Scientist: The target is a MazG-like family protein from Clostridium, possibly one domain of it: MDIKISLIENSINKIVSTALEQMEGTIKPTISKREGIVKLGTISEFILTLYEKAKENGINDNELEKIWDLKRKSDDNLQMLFEELYLD

The starting nanobody is: QVQLVESGGGLVQAGGSLRLSCAASGYTSSIFFMGWYRQAPGKERELVAGIFLYSGRTYYADSVKGRFTISRDNAKNTVYLQMNSLKPEDTAVYYCAAFTLSGSPEFYWGQGTQVTVSS

In silico complex, binder last:
């Protein structure tokens, strides 16, 4: 299975960047971090589903590990945003 | 909608141990974080320990590191807090919390369980 891992990684990076940047206009940092948490949660569930389907379809262990690394990255950033927003 | 039920609180001597349990029911598929908060009289509610259900990663307040361990049973959406080497300053009402991603991200809270550590 040829999975566009870089596209998923770019989405994660953009969500985190948006959540952490000082935004001009009407968007407040707490709103952008909360949106980032929701989006990264959705992405994490998508990656898990992708991992499970790839495993069912016999994708090799190297590719499975790359998919799982994306889930770790998504969950690490989700944890960071959650800690900044709710656990100061 | 999520309901949380805590158990395991009580009175214990300093240096003793307790194990708290929190069972989640309802729309549990969207829970991404479960944790234990505590509130002593006159103080703000503070996070003690938490676990991210997607990854199993854990968080501990500095005051409890090395003494408390959070764990989970994914099949039952249940988290546990093993509290060892208890001190009088651990005395508080302990609340189970869950953070969900369904609809609007929300914290859900249990009713709390009293932990009292006598010196």
């Amino acid at each position: 299975m040829d999975i566009k891992i870089s596209l998923i990684e770019n989405s994660i990076n953009k969500i985190v960047s948006t959540a952490l940047e000082q935004m001009e206009g009407t968007i407040k940092p707490t709103i952008s971090k909360r949106e980032g948490i929701v989006k990264l949660g959705t992405i994490s569930e998508f990656i898990l589903t992708l991992y499970e389907k790839a495993k069912e379809n016999g994708i090799n262990d190297n590719e499975l590990e790359k998919i799982w690394d994306l889930k770790r990255k998504s969950d690490d950033n989700l944890q960071m945003l959650f800690e900044e927003l709710y656990l100061d | 909608q999520v309901q949380l039920v805590e158990s395991g609180g009580g009175l214990v001597q300093a240096g003793g141990s307790l194990r708290l349990s929190c069972a989640a029911s309802g729309y549990t598929s969207s829970i991404f974080f479960m944790g234990w908060y505590r509130q002593a009289p006159g103080k703000e509610r503070e996070l003690v320990a938490g676990i991210f259900l997607y990854s199993g990663r854990t968080y501990y307040a500095d005051s409890v590191k090395g003494r408390f361990t959070i764990s989970r049973d994914n099949a039952k959406n249940t988290v546990y807090l093993q509290m060892n080497s208890l001190k009088p300053e651990d005395t508080a009402v302990y609340y189970c919390a869950a953070f969900t991603l369904s609809g609007s991200p929300e914290f859900y809270w249990g009713q709390g369980t009293q932990v009292t550590v006598s010196s």

Where do they meet?

Colleague: On target helices, where hydrophobic Ile37, Val38, Leu78, Phe82, Tyr86 and Leu87 lie among polar residues such as Arg34, Asp75, Asp76 and Gln79. All structures and binding effects here come from computation, not measurement. Numbering is sequential along each chain, and every mutation is in the nanobody.

Scientist: What do F52L, E106D and F107I do?

Colleague: Phe52 in CDR2 packs on target Gln79 and Phe82. In CDR3, Glu106 grazes target Arg34, and Phe107 meets target Phe82 and Tyr86. The predicted effect is negative. No reliable pose emerges, perhaps because two rings around target Phe82 are gone.

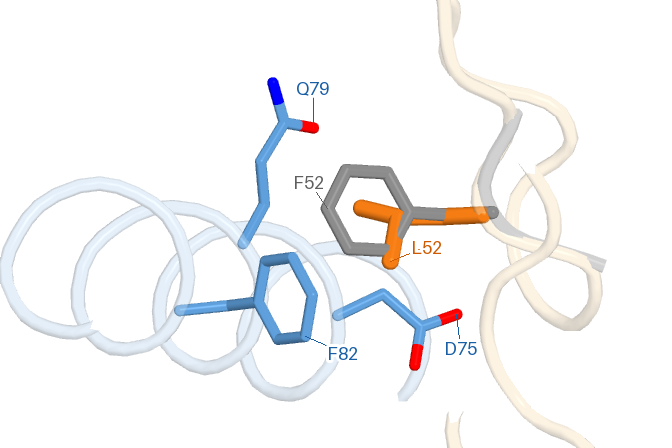
F52L is shown near target Asp75, Gln79 and Phe82, with the old side chain gray, the new one orange and target residues blue. The close-ups each come from a single predicted structure, whose polar contacts are dashed; some don't hold up in repeat predictions, and the text doesn't count them.

Scientist: And R57N, L101F and P105M?

Colleague: Arg57 in CDR2 forms a salt bridge with target Asp76. In CDR3, Leu101 touches target Gly41, while Pro105 contacts target Val38 and hydrogen-bonds through its backbone to target Arg34. The variant ranks lower. Its placement is uncertain, and lost charge pairing or crowding could be responsible.

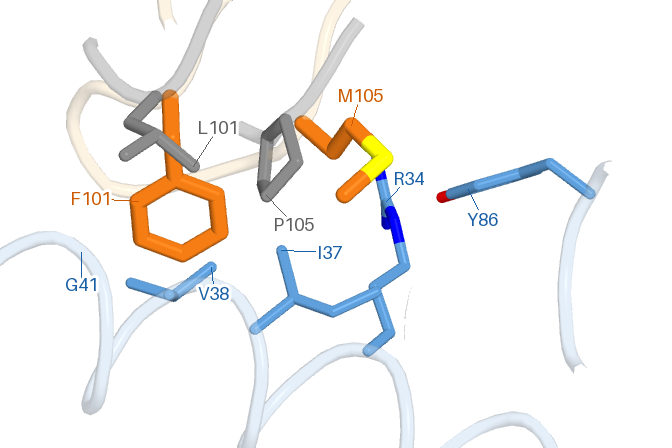
L101F and P105M appear near target Arg34, Val38 and Gly41.

Scientist: What about F99W with L101I?

Colleague: Phe99 in CDR3 rests on target Ile37, Phe82 and Tyr86, and Leu101 on target Gly41. This is a predicted gain, making the pair our reference, the best design so far. Trp99 touches target Ile37, Leu78 and Phe82, Ile101 adds target Glu45, and binder Phe32 reaches target Asp75. Packing may be fuller, though neither mutation is isolated.

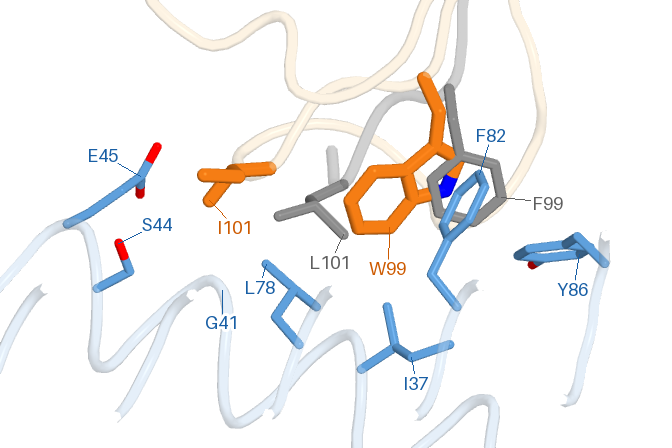
F99W and L101I are drawn with target Ile37, Gly41, Glu45, Leu78 and Phe82.

Scientist: How do S30T and S55I compare with that reference?

Colleague: Ser30 in CDR1 brushes target Glu45, and Ser55 in CDR2 hydrogen-bonds to target Gln79. They rank far lower, with no dependable pose. Isoleucine's side chain cannot make that bond, which may contribute.

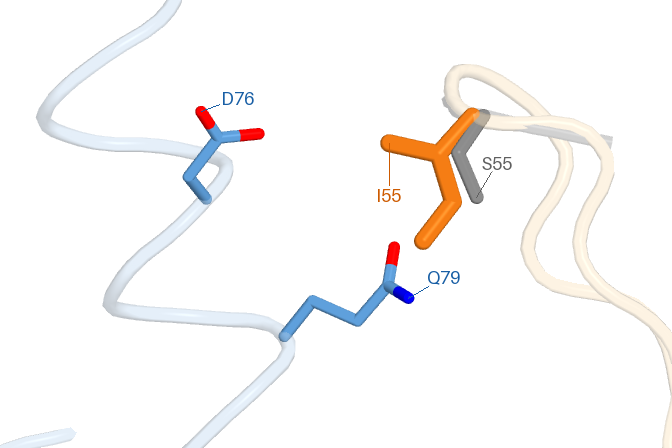
S55I is shown beside target Asp76 and Gln79.

Scientist: Y54K with Y59A?

Colleague: Both are in CDR2. Tyr54 packs on target Asp75 and Asp76, hydrogen-bonding to Asp76 and the target's Arg72 backbone. Tyr59 covers target Leu87. The predicted loss is large, and the pose is unresolved. Lysine complements aspartates in charge, but ring packing at these two positions may matter more.

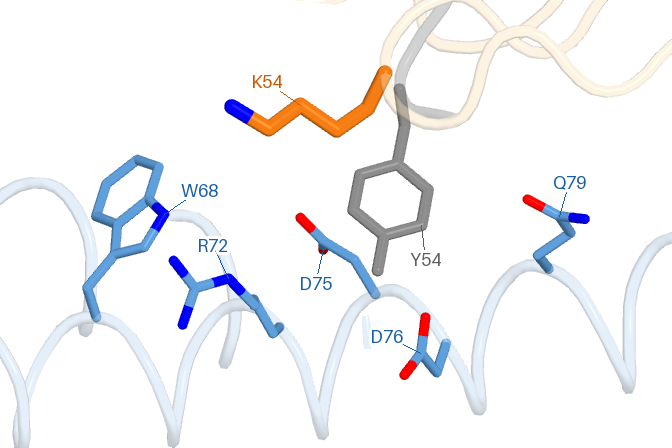
Y54K appears among target Arg72, Asp75 and Asp76.

Scientist: Suppose we take Y54N, E106Y and F107I.

Colleague: Tyr54 lies on the target's aspartates, Glu106 skims target Arg34, and Phe107 meets target Phe82 and Tyr86. The set is computed to be strongly unfavorable. No clear pose results. Asparagine can hydrogen-bond but may lack tyrosine's reach, and a second ring is lost too.

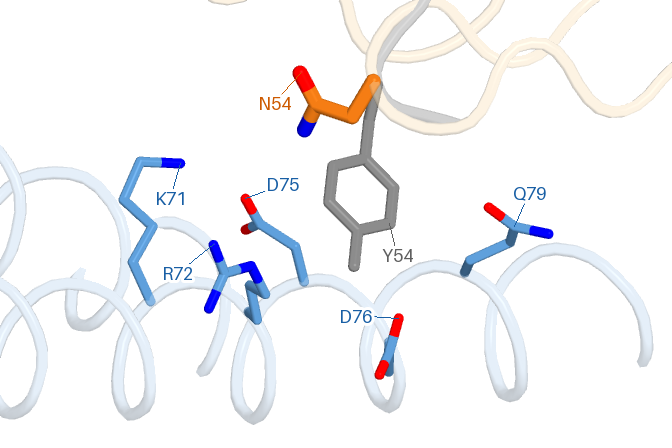
Y54N is drawn near target Arg72, Asp75 and Asp76.

Scientist: What happens with F52R and F107W?

Colleague: In this reference, Phe52 spans target Gln79, Phe82, Glu83 and Leu87, and Phe107 contacts target Phe82 and Tyr86. The pair ranks much lower and cannot be placed reliably. Arginine may suit the hydrophobic patch poorly, or tryptophan may be too bulky.

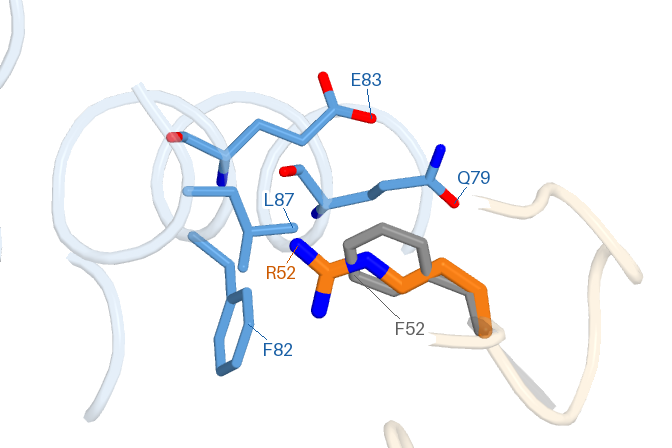
F52R is shown against target Gln79, Phe82, Glu83 and Leu87.

Scientist: And F52H, Y54S and Y59W?

Colleague: The original CDR2 rings cover the target from Arg72 to Leu87. The predicted effect is strongly negative, with the pose in doubt. Histidine is more polar, serine much shorter and tryptophan larger, so any could spoil the fit.

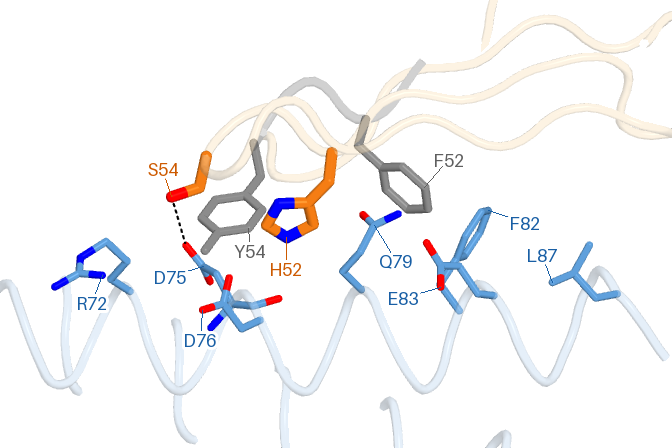
F52H and Y54S appear with target Asp75, Asp76, Gln79 and Phe82.

Scientist: How about F33V, F52V and Y59M?

Colleague: Phe33 in CDR1, Phe52 and Tyr59 all touch target Leu87, and the first two also meet target Phe82. A large predicted loss follows, with no settled pose. The replacements are hydrophobic, which suggests that size and shape also count.

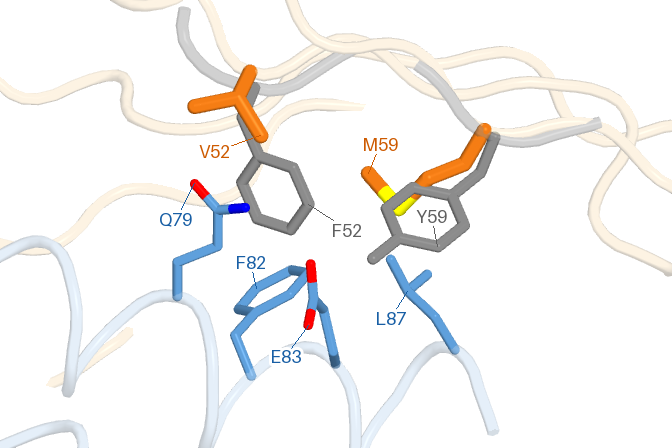
F52V and Y59M are drawn near target Phe82 and Leu87.

Scientist: Where do S30R, S102L and F107L land?

Colleague: Ser30 grazes target Glu45, Ser102 in CDR3 hydrogen-bonds to it, and Phe107 meets target Phe82 and Tyr86. They rank far below the reference, without a trustworthy pose. Losing a hydroxyl and a ring may outweigh any attraction between binder Arg30 and target Glu45.

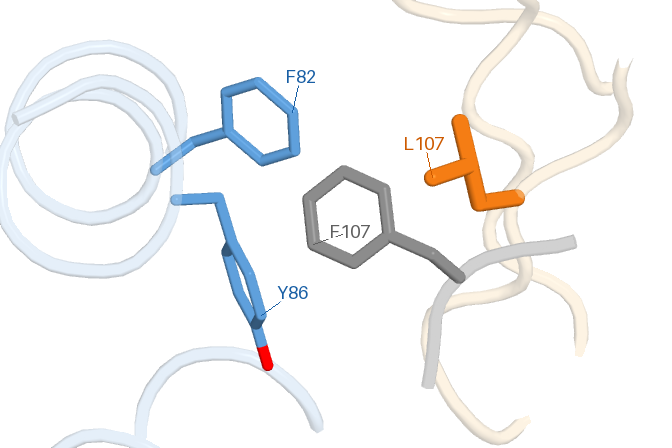
F107L is shown beside target Phe82 and Tyr86.

Scientist: What of F32V, Y54H and W99T?

Colleague: Phe32 in CDR1 contacts target Asp75, Leu78 and Gln79. Tyr54 sits on the target's aspartates, and Trp99 on target Ile37, Leu78 and Phe82. This is computed to be highly unfavorable. The pose is uncertain, but three smaller side chains plausibly leave gaps.

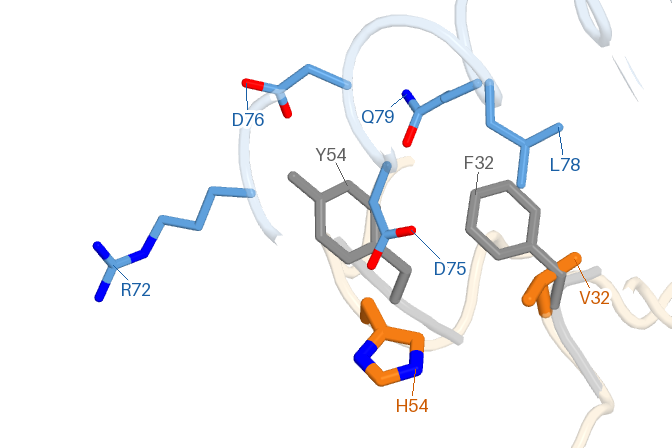
Y54H and F32V appear near target Asp75, Asp76 and Leu78.

Scientist: Y27R, F33M and F107Y?

Colleague: Tyr27 in CDR1 has only a glancing contact with target Glu45, while Phe33 and Phe107 both meet target Phe82. The design ranks much lower and lacks a clear pose. Methionine offers no flat ring, and tyrosine's hydroxyl may be awkward, but the cause is unresolved.

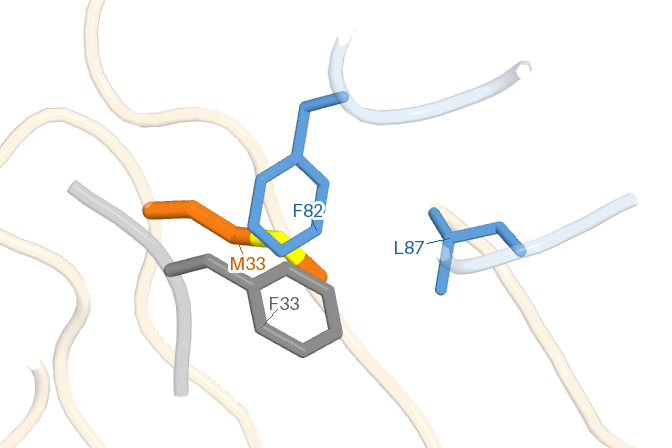
F33M is drawn with target Phe82 and Leu87.

Scientist: Then Y27W, F33G and F52L?

Colleague: Tyr27 skims target Glu45, while Phe33 and Phe52 share target Phe82 and Leu87. The predicted effect is sharply negative, with no convincing placement. Glycine removes a whole side chain and leucine trims another, probably hollowing out this patch.

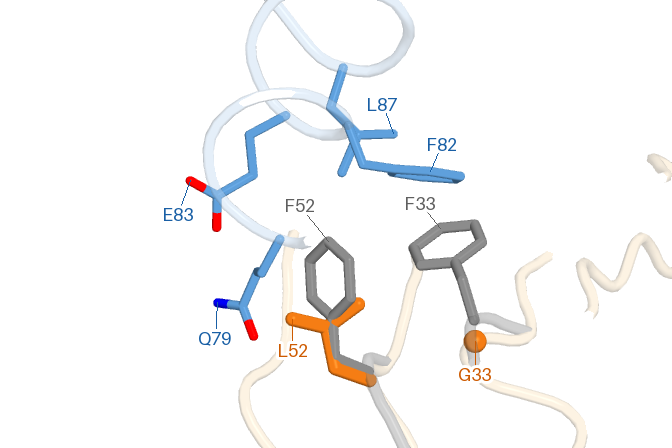
F52L and F33G are shown near target Phe82 and Leu87.

Scientist: How does F33L fare with Y54E?

Colleague: Phe33 covers target Phe82 and Leu87, and Tyr54 target Asp75 and Asp76. It is a large predicted loss, with an indeterminate pose. Besides the two missing rings, glutamate may be repelled by those aspartates.

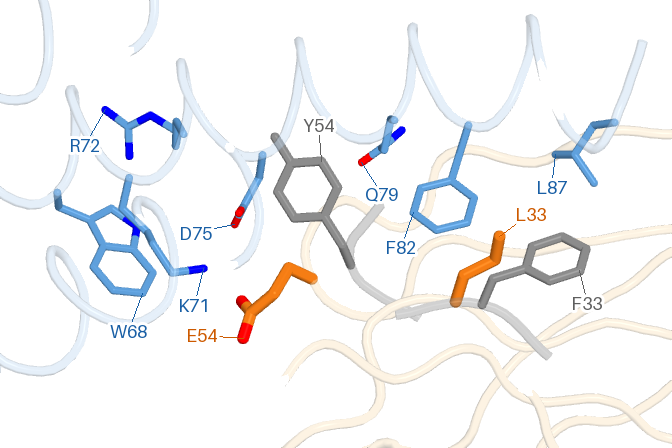
Y54E and F33L appear with target Asp75, Phe82 and Leu87.

Scientist: And Y27F, F32D and I101L?

Colleague: Tyr27 brushes target Glu45, Phe32 meets target Asp75, Leu78 and Gln79, and Ile101 touches target Gly41 and Glu45. These rank far lower, with no reliable pose. The starting design accommodated Leu101, so I suspect Asp32, a negative charge facing a leucine and another aspartate.

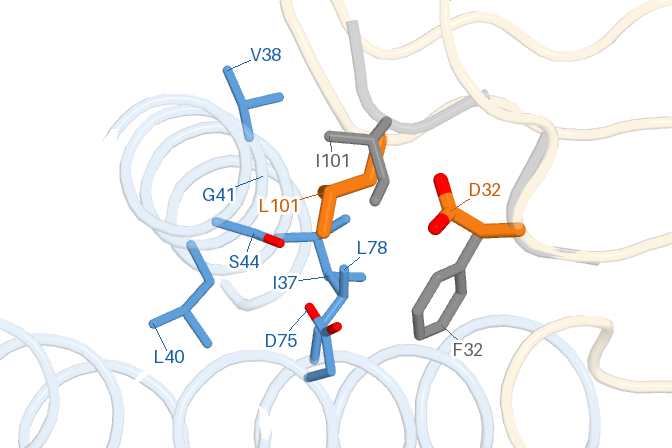
I101L and F32D are drawn near target Gly41, Asp75 and Leu78.

Scientist: What about F32M, F52L and R57G?

Colleague: Phe32 and Phe52 flank target Gln79, and Arg57 now pairs with target Glu83. The combination is computed to be very unfavorable, leaving the pose undefined. Two rings and a salt bridge go together, so their costs cannot be separated.

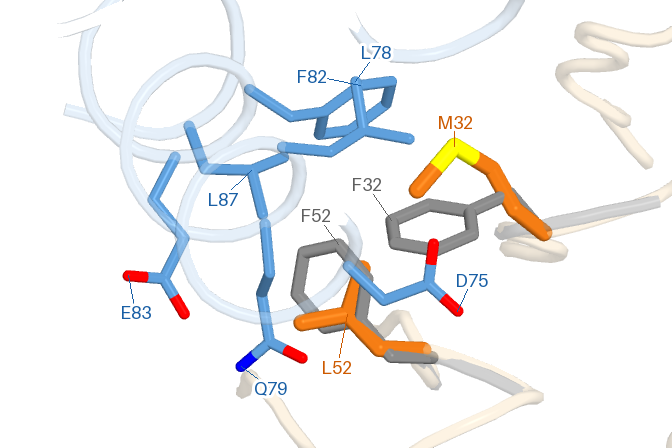
F52L and F32M are shown with target Leu78, Gln79 and Phe82.

Scientist: What follows from S55N, S104N and P105A?

Colleague: Ser55 hydrogen-bonds to target Gln79, Ser104 in CDR3 has no steady partner, and Pro105 touches target Val38. The predicted effect is positive, so all three enter the reference. Asn55 and Ala105 keep those contacts, and Asn104 remains unpaired. Binder Tyr54 gains hydrogen bonds to target Gln79 and the Asp75 backbone, suggesting that CDR2 seats better.

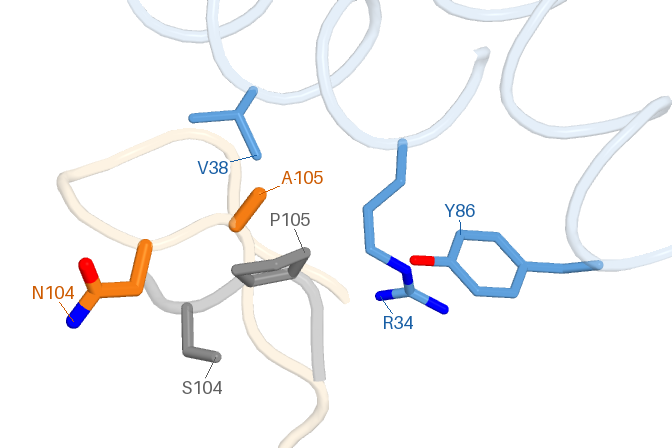
P105A and S104N appear near target Arg34, Val38 and Tyr86.

Scientist: And W99F, A105P and E106R?

Colleague: Trp99 now contacts target Ile37, Leu78, Phe82 and Tyr86, Ala105 touches target Val38, and Glu106 has no stable contact. This ranks higher and becomes the reference. Phe99 gives up target Leu78, which Ile101 picks up while leaving target Glu45. Pro105 adds target Ile37 and a backbone hydrogen bond to target Arg34, which Asn104 also bonds to. CDR3 may fit more snugly. Arg106 finds no steady partner, so contacts don't explain its role.

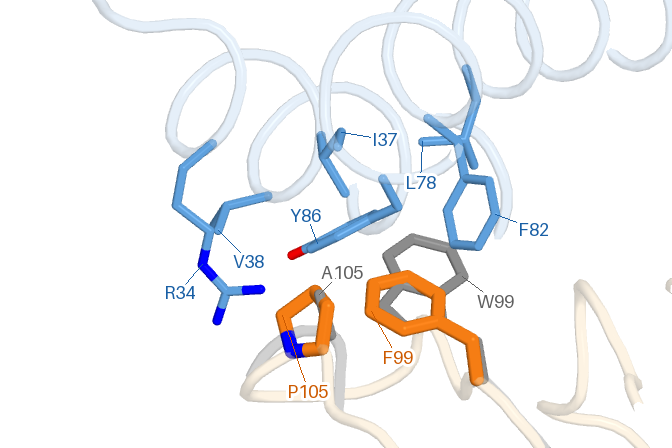
W99F and A105P are drawn with target Arg34, Ile37, Val38 and Phe82.

Scientist: What do T100V and P105A do?

Colleague: Thr100 in CDR3 has no steady contact, while Pro105 engages target Arg34, Ile37 and Val38. The predicted effect is neutral, and the reference stays. Val100 finds no partner, and Ala105 loses target Ile37 but keeps the backbone bond. Asn104 bonds to target Arg34 through its backbone instead, and binder Ser30 and Ile101 pick up target Glu45. These shifts may offset one another.

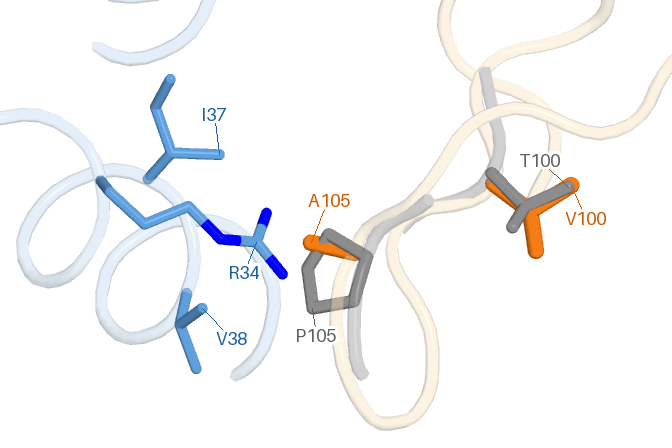
P105A and T100V are shown near target Arg34, Ile37 and Val38.

Scientist: Which design is best overall?

Colleague: The reference from the W99F, A105P and E106R round: QVQLVESGGGLVQAGGSLRLSCAASGYTSSIFFMGWYRQAPGKERELVAGIFLYNGRTYYADSVKGRFTISRDNAKNTVYLQMNSLKPEDTAVYYCAAFTISGNPRFYWGQGTQVTVSS

Its net mutations are S55N, L101I, S104N and E106R. It ranks far higher than the start, and its predicted interface is moderately confident.

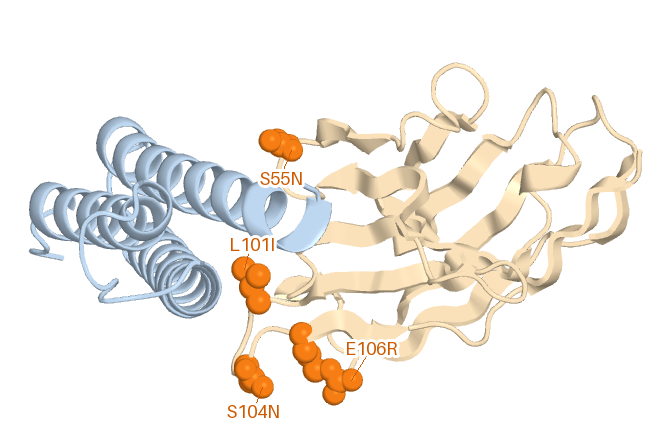
The final complex shows the target in pale blue and the binder in pale orange, with side chains that differ from the start as orange spheres.

Scientist: So what does this target want?

Colleague: The predictions favor an aromatic core: binder Phe33, Phe52, Phe107 and phenylalanine or tryptophan at 99 around target Phe82, with Phe32 on target Leu78, and Tyr59 and framework Leu47 on target Leu87. At the polar edge, they favor binder Tyr54 and a hydrogen-bonding residue such as Asn55 toward target Asp75, Asp76 and Gln79. In CDR3, binder Ile101 suits target Gly41, proline or alanine at 105 suits target Val38, and Asn104 can bond to target Arg34. Since mutations came in groups, individual preferences remain inferences, but the predictions argue against shrinking the core rings, replacing them with charges, or placing acids near the target's aspartates.